The target is a TlpA family protein disulfide reductase from Gammaproteobacteria: MKKITQWLGVAVLTVSSTLTMAADTLNLDAYKGKVVYVDFWASWCGPCRESFPWMKKIQQQYGKDGLVVIAVNVDQEKKLADDFLTEFKPEFKVLFDKEGKLADDFKVSSMPSSYVIDREGKPRFKHKGFHGNKQAQYESELLSLLNEK

The starting binder is a nanobody (VHH): QVQLQESGGGLVQPGGSLRLSCAASGFDFDNYAMSWVRQAPEKGLEWVSTIDEFGGSTYYKDSVKGRFTVSRDNAKNTLYLQMNSLKPEDAAQYYCARGGPPGPGGKRIFFDLRGQGTQVTVSS

Structure prediction before any mutation:
């Protein structure tokens, strides 16, 4: 009866120490009453390096008016995402789409892709890519939804 | 006009080599990661390789690692794929795509622009 009690603990720890990123969820019902800007991004995404400073700015500028920026990462390797975040230091929420479910649910096909969701949880605007010359348009869309009810 | 144009395909024997090129125009090529994807008859698109916008990081599908090399020349707005030790299973239409490697689970390929492709045929 002395032999075998410790290996169960080791096997469990080995499995639980896995190389996978933790899966996050996005519950839009928790954000009812807010305008939600959901941005899908990856560390290899050049235009994401332009969109992150802009998202930080709009979160700071419109957060008190009910804007919530949520950036959803789609990298397979968490270290690549962490290195990007260390450089940019976002002051908005970041989720990790570890199993690809969020990207599938939103039918994301390119990077970055963004979705603007109104205070009732309805998707209202969708953008493929991030275009610096369209920032005024993006901001006008946010303002129109923030000014509803 | 935003465009990707592939070239360099052809017929090659097993074990042979080909070099594919992709000329990009109408956008800032050096701001984008670029990928090669391929499609065999009656199959879906398959991701092959990605190179970041600087050329510093490269990614490969496991079955092509060590045989294929992706590269880019940002001064020429050109993406390359050097294919060595070609096998019959590498025969496909090869596309240049503006996008990155698959996301988690390996199922979703992310790109917003693709060329018309160039055919690679591997047969004796």
């Amino acid at each position: 009866m002395k032999k075998i009690t410790q290996w169960l603990g080791v096997a469990v720890l080995t499995v639980s120490s896995t190389l996978t990123m933790a899966a996050d969820t996005l519950n839009l019902d928790a954000y009812k009453g807010k305008v939600v800007y959901v941005d899908f991004w990856a560390s290899w995404c050049g235009p994401c390096r332009e969109s992150f400073p802009w998202m930080k700015k709009i979160q700071q500028q419109y957060g008190k008016d009910g804007l919530v920026v949520i950036a959803v990462n789609v990298d397979q390797e968490k270290k690549l995402a962490d290195d990007f975040l260390t450089e940019f230091k976002p002051e908005f929420k970041v989720l990790f789409d570890k199993e690809g479910k969020l990207a599938d649910d939103f039918k994301v096909s390119s990077m970055p892709s963004s979705y603007v969701i109104d205070r009732e949880g309805k998707p209202r605007f969708k953008h493929k890519g991030f275009h610096g010359n369209k920032q005024a348009q993006y901001e006008s869309e946010l303002l129109s939804l923030l000014n509803e009810k | 006009q935003v465009q990707l144009q592939e070239s360099g395909g052809g017929l090659v024997q097993p074990g042979g080599s080909l070099r594919l090129s992709c000329a990009a125009s109408g956008f800032d090529f050096d701001n984008y990661a670029m990928s090669w994807v391929r499609q065999a008859p009656e199959k879906g698109l398959e991701w092959v390789s990605t190179i970041d916008e600087f050329g510093g990081s490269t990614y490969y599908k496991d079955s092509v690692k060590g045989r294929f090399t992706v590269s880019r020349d940002n001064a020429k707005n050109t993406l390359y794929l050097q294919m060595n030790s070609l096998k019959p299973e590498d025969a496909a239409q090869y596309y240049c795509a503006r996008g990155g490697p698959p996301g988690p689970g390996g199922k979703r390929i992310f790109f917003d622009l693709r060329g018309q492709g160039t055919q690679v045929t591997v047969s004796s």

The site spans target loops around W44, V74–Q76, D97–G100 and K107–M111, plus helical residues including G46, P47, R49, A103 and D104. The binder's CDR3 supplies most contacts, while its CDR1 rests against target W44 and P47. Numbering runs sequentially along each chain, without an antibody scheme. All structures and binding effects here, however plausible, are computed rather than measured.

Each round edits the current lead, initially the starting nanobody, and only edits that rank higher are carried forward.

Round 1 tries Y32F/F110I, which ranks far lower. In the current lead, CDR1 Y32 lies against target P47, and CDR3 F110 sits among target W44, V74, A103, V108, S109 and M111. The variant has no reliable pose. Isoleucine may fill this largely hydrophobic pocket poorly, but the loss of the tyrosine hydroxyl could also contribute.

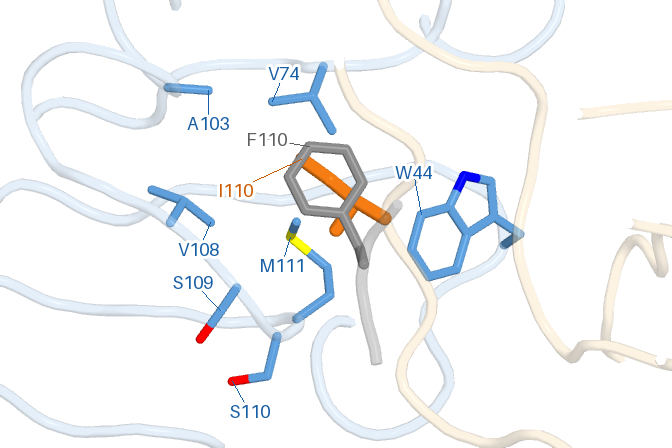
F110I is shown among target residues including W44, V74 and M111, with the old side chain gray, the new one orange and the target blue. Each close-up shows one of several predicted models, with close polar atoms joined by dashes; the description keeps to bonds found in a majority of the models.

In round 2, Y32I/G100M is computed to be strongly unfavorable. Binder Y32 gives up the ring that meets target P47, while CDR3 G100, which only grazes target W44, gains a long side chain. Lost packing, crowding or both could explain why no dependable complex emerges.

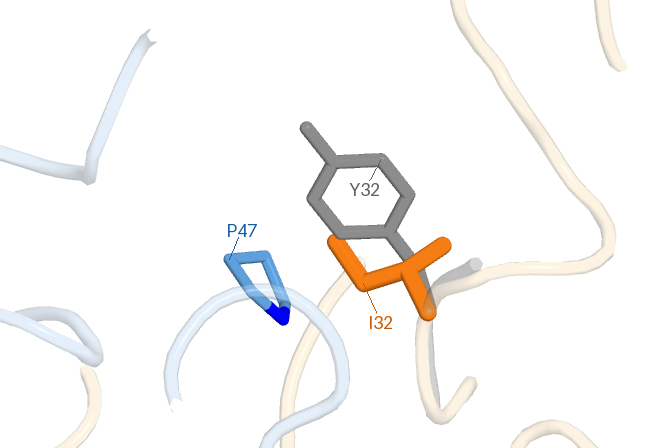
Y32I is overlaid on the earlier pose beside target P47.

With I109L/D112F in round 3, predicted affinity falls sharply. Within CDR3, I109 originally brushes target S109 and D112 rests on target S110. The variant's placement is uncertain. A phenyl ring may suit that small polar neighbor poorly, though neither edit is tested alone.

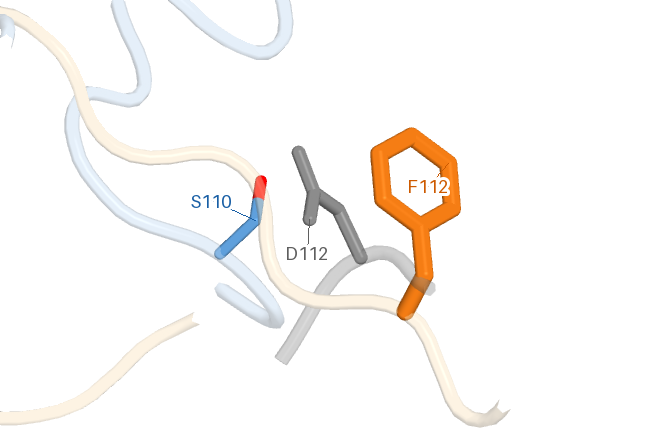
D112F is superimposed on the earlier pose next to target S110.

Round 4 makes P102T, which ranks lower. Binder P102 has only marginal contact with target Q76, yet replacing it leaves the pose unresolved. Proline restricts the backbone, so its value may lie in shaping CDR3.

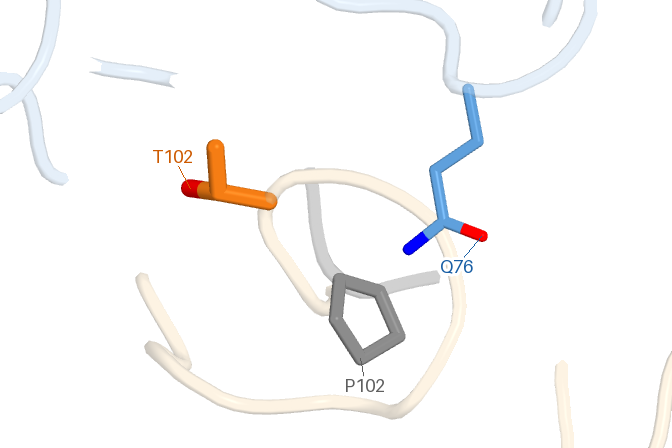
P102T is laid onto the earlier pose near target Q76.

G100I, in round 5, is predicted to impair binding severely. The binder's glycine beside target W44 becomes a branched residue, and no convincing pose remains. As with methionine in round 2, there may be too little room, or the loop may need glycine's backbone freedom.

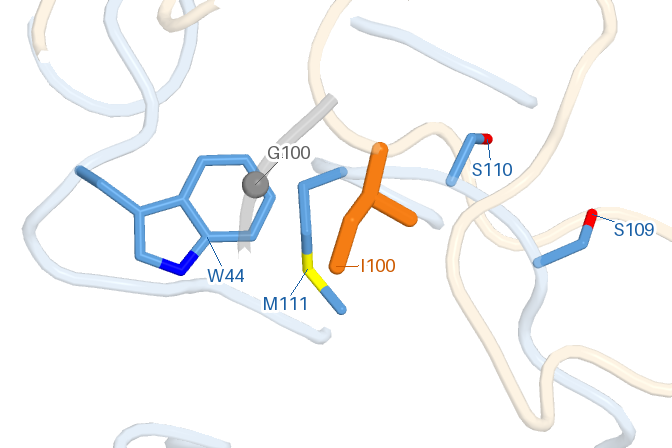
G100I is placed on the earlier pose with target W44, S109, S110 and M111.

Round 6 introduces G106R, and predicted affinity falls. This CDR3 glycine has no persistent target contact, and the variant cannot be placed reliably, so contacts do not explain the result. The loop may turn more easily with glycine.

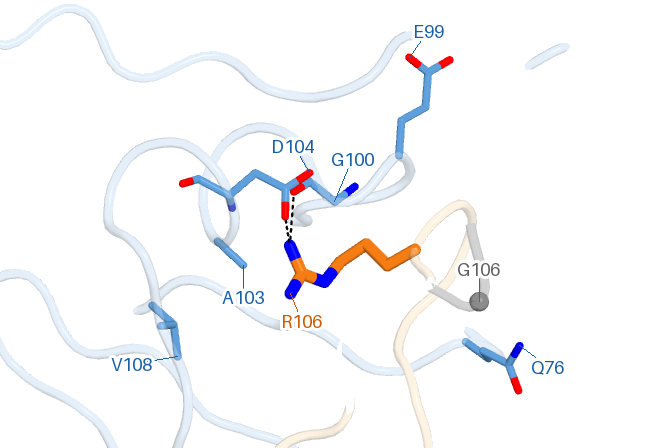
G106R appears with target residues including E99, A103 and D104.

In round 7, E53P/R108P ranks far lower. CDR2 E53 only skims target W44, G46 and R49. CDR3 R108, however, lies against target A103, D104 and K107, forms a salt bridge with D104 and hydrogen-bonds to the target V108 backbone. Proline can supply neither polar interaction, a plausible reason for the unresolved pose, although this round cannot separate the edits.

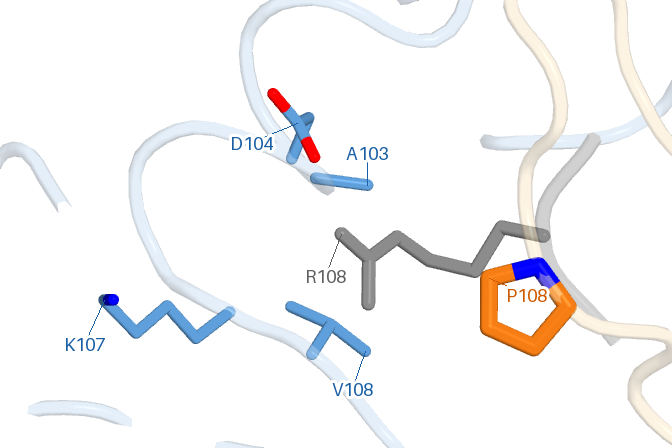
R108P is shown with target A103, D104, K107 and V108.

Round 8 tests N31M, which is computed to be unfavorable. CDR1 N31 lightly touches target G46 and P47, and the methionine variant has no trustworthy pose. A short polar side chain may suit this helix edge better than a long nonpolar one.

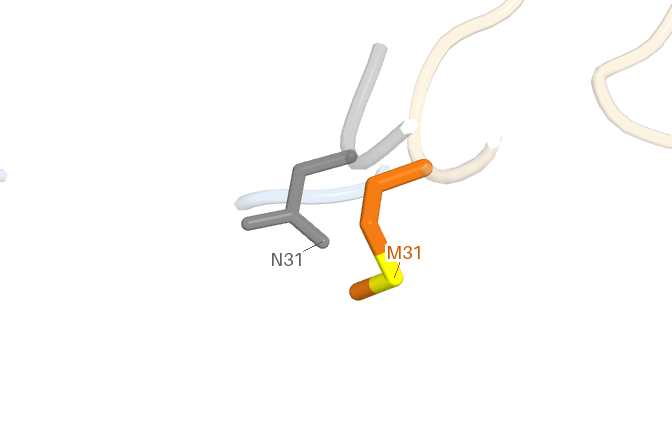
N31M is shown with no target residue close enough to draw.

With D52N in round 9's place in the series still untouched, round 9 makes G103L, and predicted affinity drops steeply. CDR3 G103 sits at the fringe of target V74 and Q76, and leucine leaves the binder without a settled position. Its bulk may distort the turn that presents binder P104 to the target.

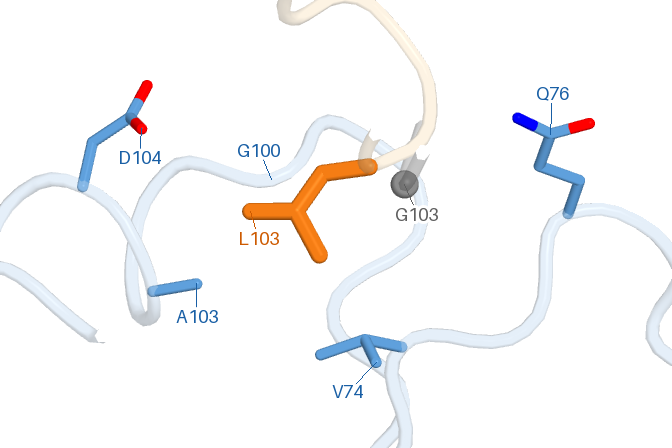
G103L appears with target residues including V74, Q76 and D104.

Round 10 makes D52N, which ranks higher and becomes the current lead. Neither residue at this CDR2 position holds a steady target contact, but binder R108 gains packing against target V108. The edit removes a negative charge while preserving size, so the benefit may be electrostatic or an indirect adjustment of the pose.

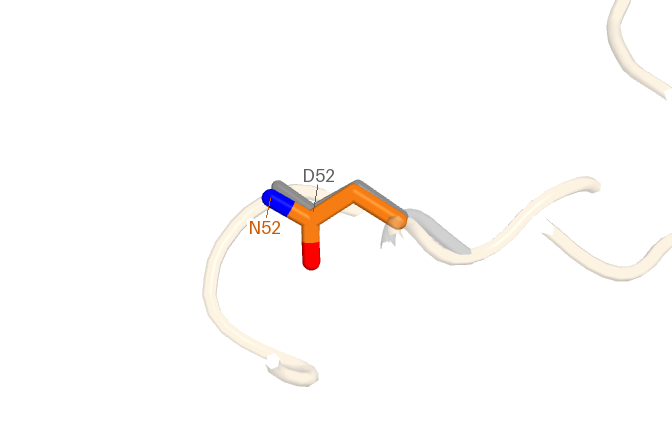
D52N is shown with no target residue within drawing distance.

In round 11, F110Y is predicted to impair binding. The binder's ring still meets target W44, V74, V108, S109 and M111, but loses target A103. Burying a hydroxyl without a partner is costly, so this pocket probably prefers an entirely nonpolar ring.

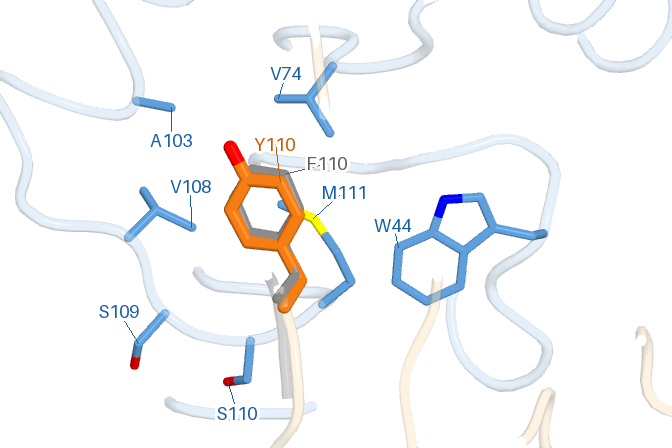
F110Y is shown among target residues including W44, V74, A103 and M111.

N31W, in round 12, ranks far lower. Binder N31 now grazes target G46, P47 and E50, whereas tryptophan yields no reliable pose. Together with N31M, this suggests that large hydrophobic side chains fit poorly here.

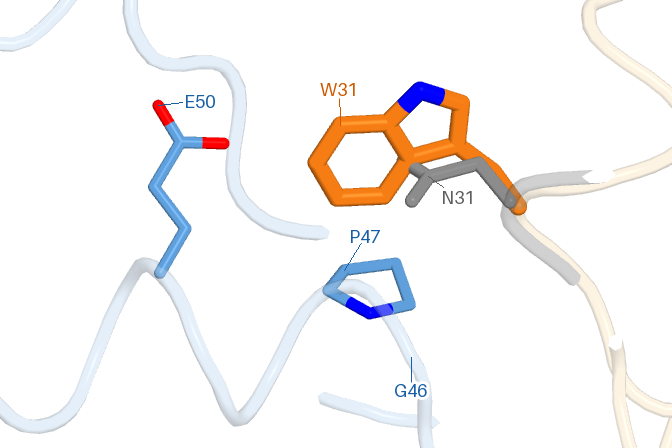
N31W appears beside target G46, P47 and E50.

Round 13 tries E53P alone, and predicted affinity rises, so it joins D52N in the current lead. Binder position 53 keeps its light touch on target W44 but leaves G46 and R49. Meanwhile binder N31 settles against target G46, and binder N52 against target W44. Removing glutamate may let these neighbors approach more closely. The result also points toward R108P as the liability in round 7, although that variant lacked D52N.

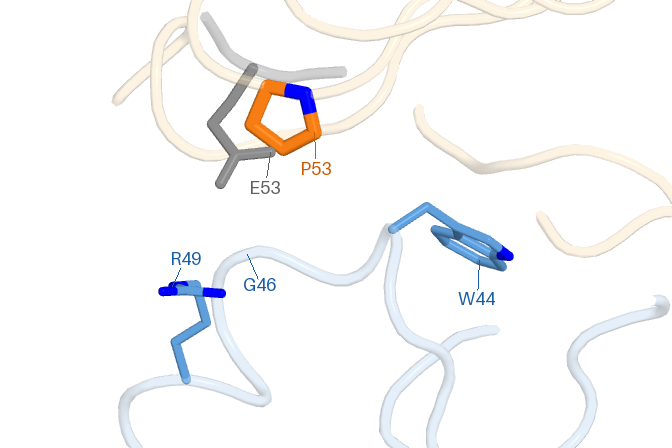
E53P is shown with target W44, G46 and R49.

In round 14, N31Y/A33G is computed to be unfavorable. Where binder N31 meets only target G46, tyrosine contacts G46, P47 and E50, hydrogen-bonding to the G46 backbone and to E50. Binder position 33 trades packing on target W44 for a backbone hydrogen bond. Binder P53 and P101 also gain contacts with target W44 and Q76, respectively. These gains do not explain the outcome; accommodating tyrosine or losing alanine's methyl group may cost more than they return.

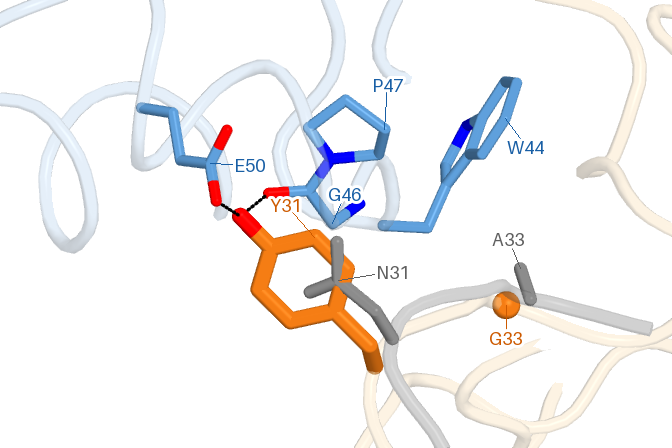
N31Y/A33G is shown with target W44, G46, P47 and E50.

Round 15 combines A33G/F111L, which ranks far lower. Binder G33 hardly reaches target W44, while CDR3 L111 retains the backbone hydrogen bond to target S109. Binder F110 loses its packing on S109. New contacts from binder N31, P53 and P101 to target G46, W44 and Q76 evidently do not compensate. A33G is common to this round and the previous one, but the F111 ring may also support the loop.

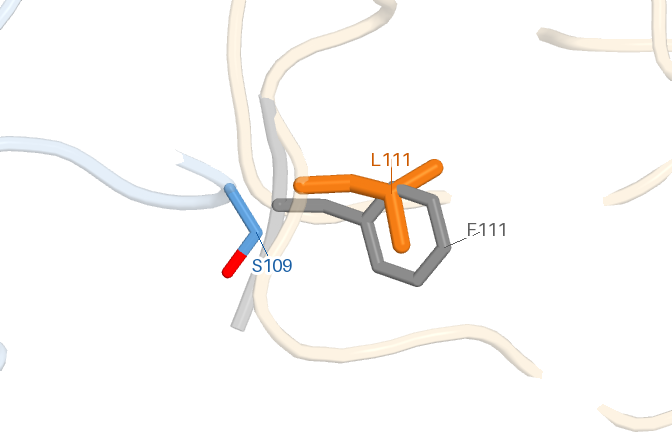
F111L appears beside target S109.

In round 16, P53G/G105S is predicted to improve binding and gives a new current lead. Binder position 53 loses its faint contact with target W44, CDR3 S105 brushes target E99 where glycine made no steady contact, and binder P104 stops packing on target D75. The contacts offer no clear explanation. Greater CDR2 flexibility or a small polar group near E99 might help, but neither edit is isolated.

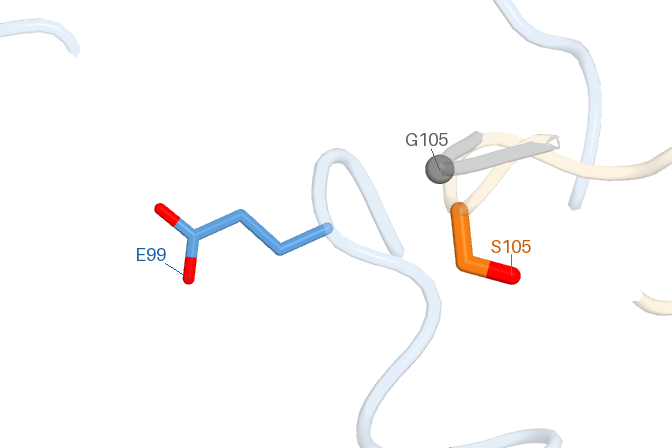
G105S is shown next to target E99.

Round 17 tests P101T, and predicted affinity falls sharply. CDR3 P101 rests against target W44, and the threonine variant cannot be positioned with confidence. Proline packs well on aromatic rings and stiffens loops, so both contributions may be lost.

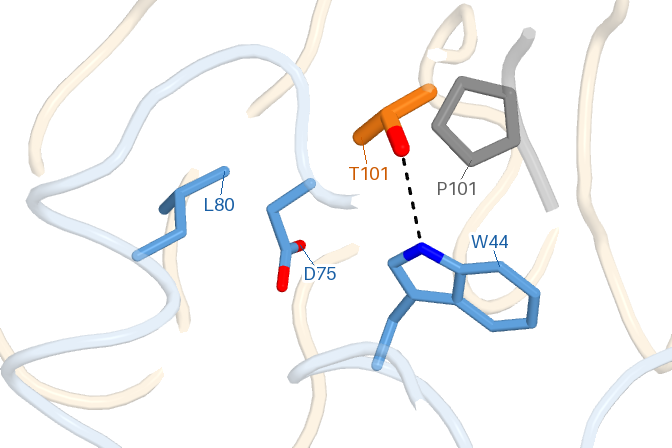
P101T appears with target W44, D75 and L80.

The best design overall comes from round 16, carries D52N/E53G/G105S relative to the start, and ranks far higher than it, with a confidently modelled interface: QVQLQESGGGLVQPGGSLRLSCAASGFDFDNYAMSWVRQAPEKGLEWVSTINGFGGSTYYKDSVKGRFTVSRDNAKNTLYLQMNSLKPEDAAQYYCARGGPPGPSGKRIFFDLRGQGTQVTVSS

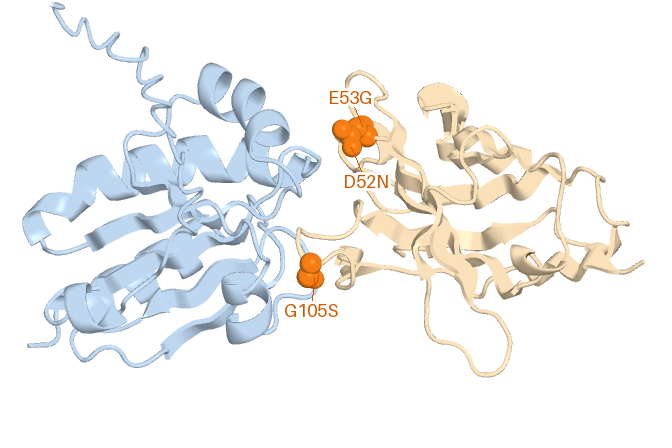
The final complex shows the target in pale blue and the binder in pale orange, with side chains that differ from the start as orange spheres.

For this target, the predictions favor an interface carried by CDR3. Binder position 110 needs a nonpolar aromatic ring among target W44, V74, V108 and M111. Arginine at binder position 108 pairs with target D104 and the V108 backbone, while binder F111 bonds to target S109 through its main chain. The binder's proline- and glycine-rich stretch from 100 to 104 is best preserved: P101 covers target W44, the P102 and G103 backbones bond to target Q76, and P104 meets target V74, K98 and E99.

Around that core, the predictions favor compact, neutral binder residues: N31 by target G46, A33 and N52 against target W44, and glycine or proline at 53. Binder Y32 and F54 add aromatic packing on target P47 and R49. The changes to avoid in the binder are bulk at 31, 100, 103 or 106, acidic side chains at 52 and 53, loss of proline at 101 or 102, and a hydroxyl on the ring at 110.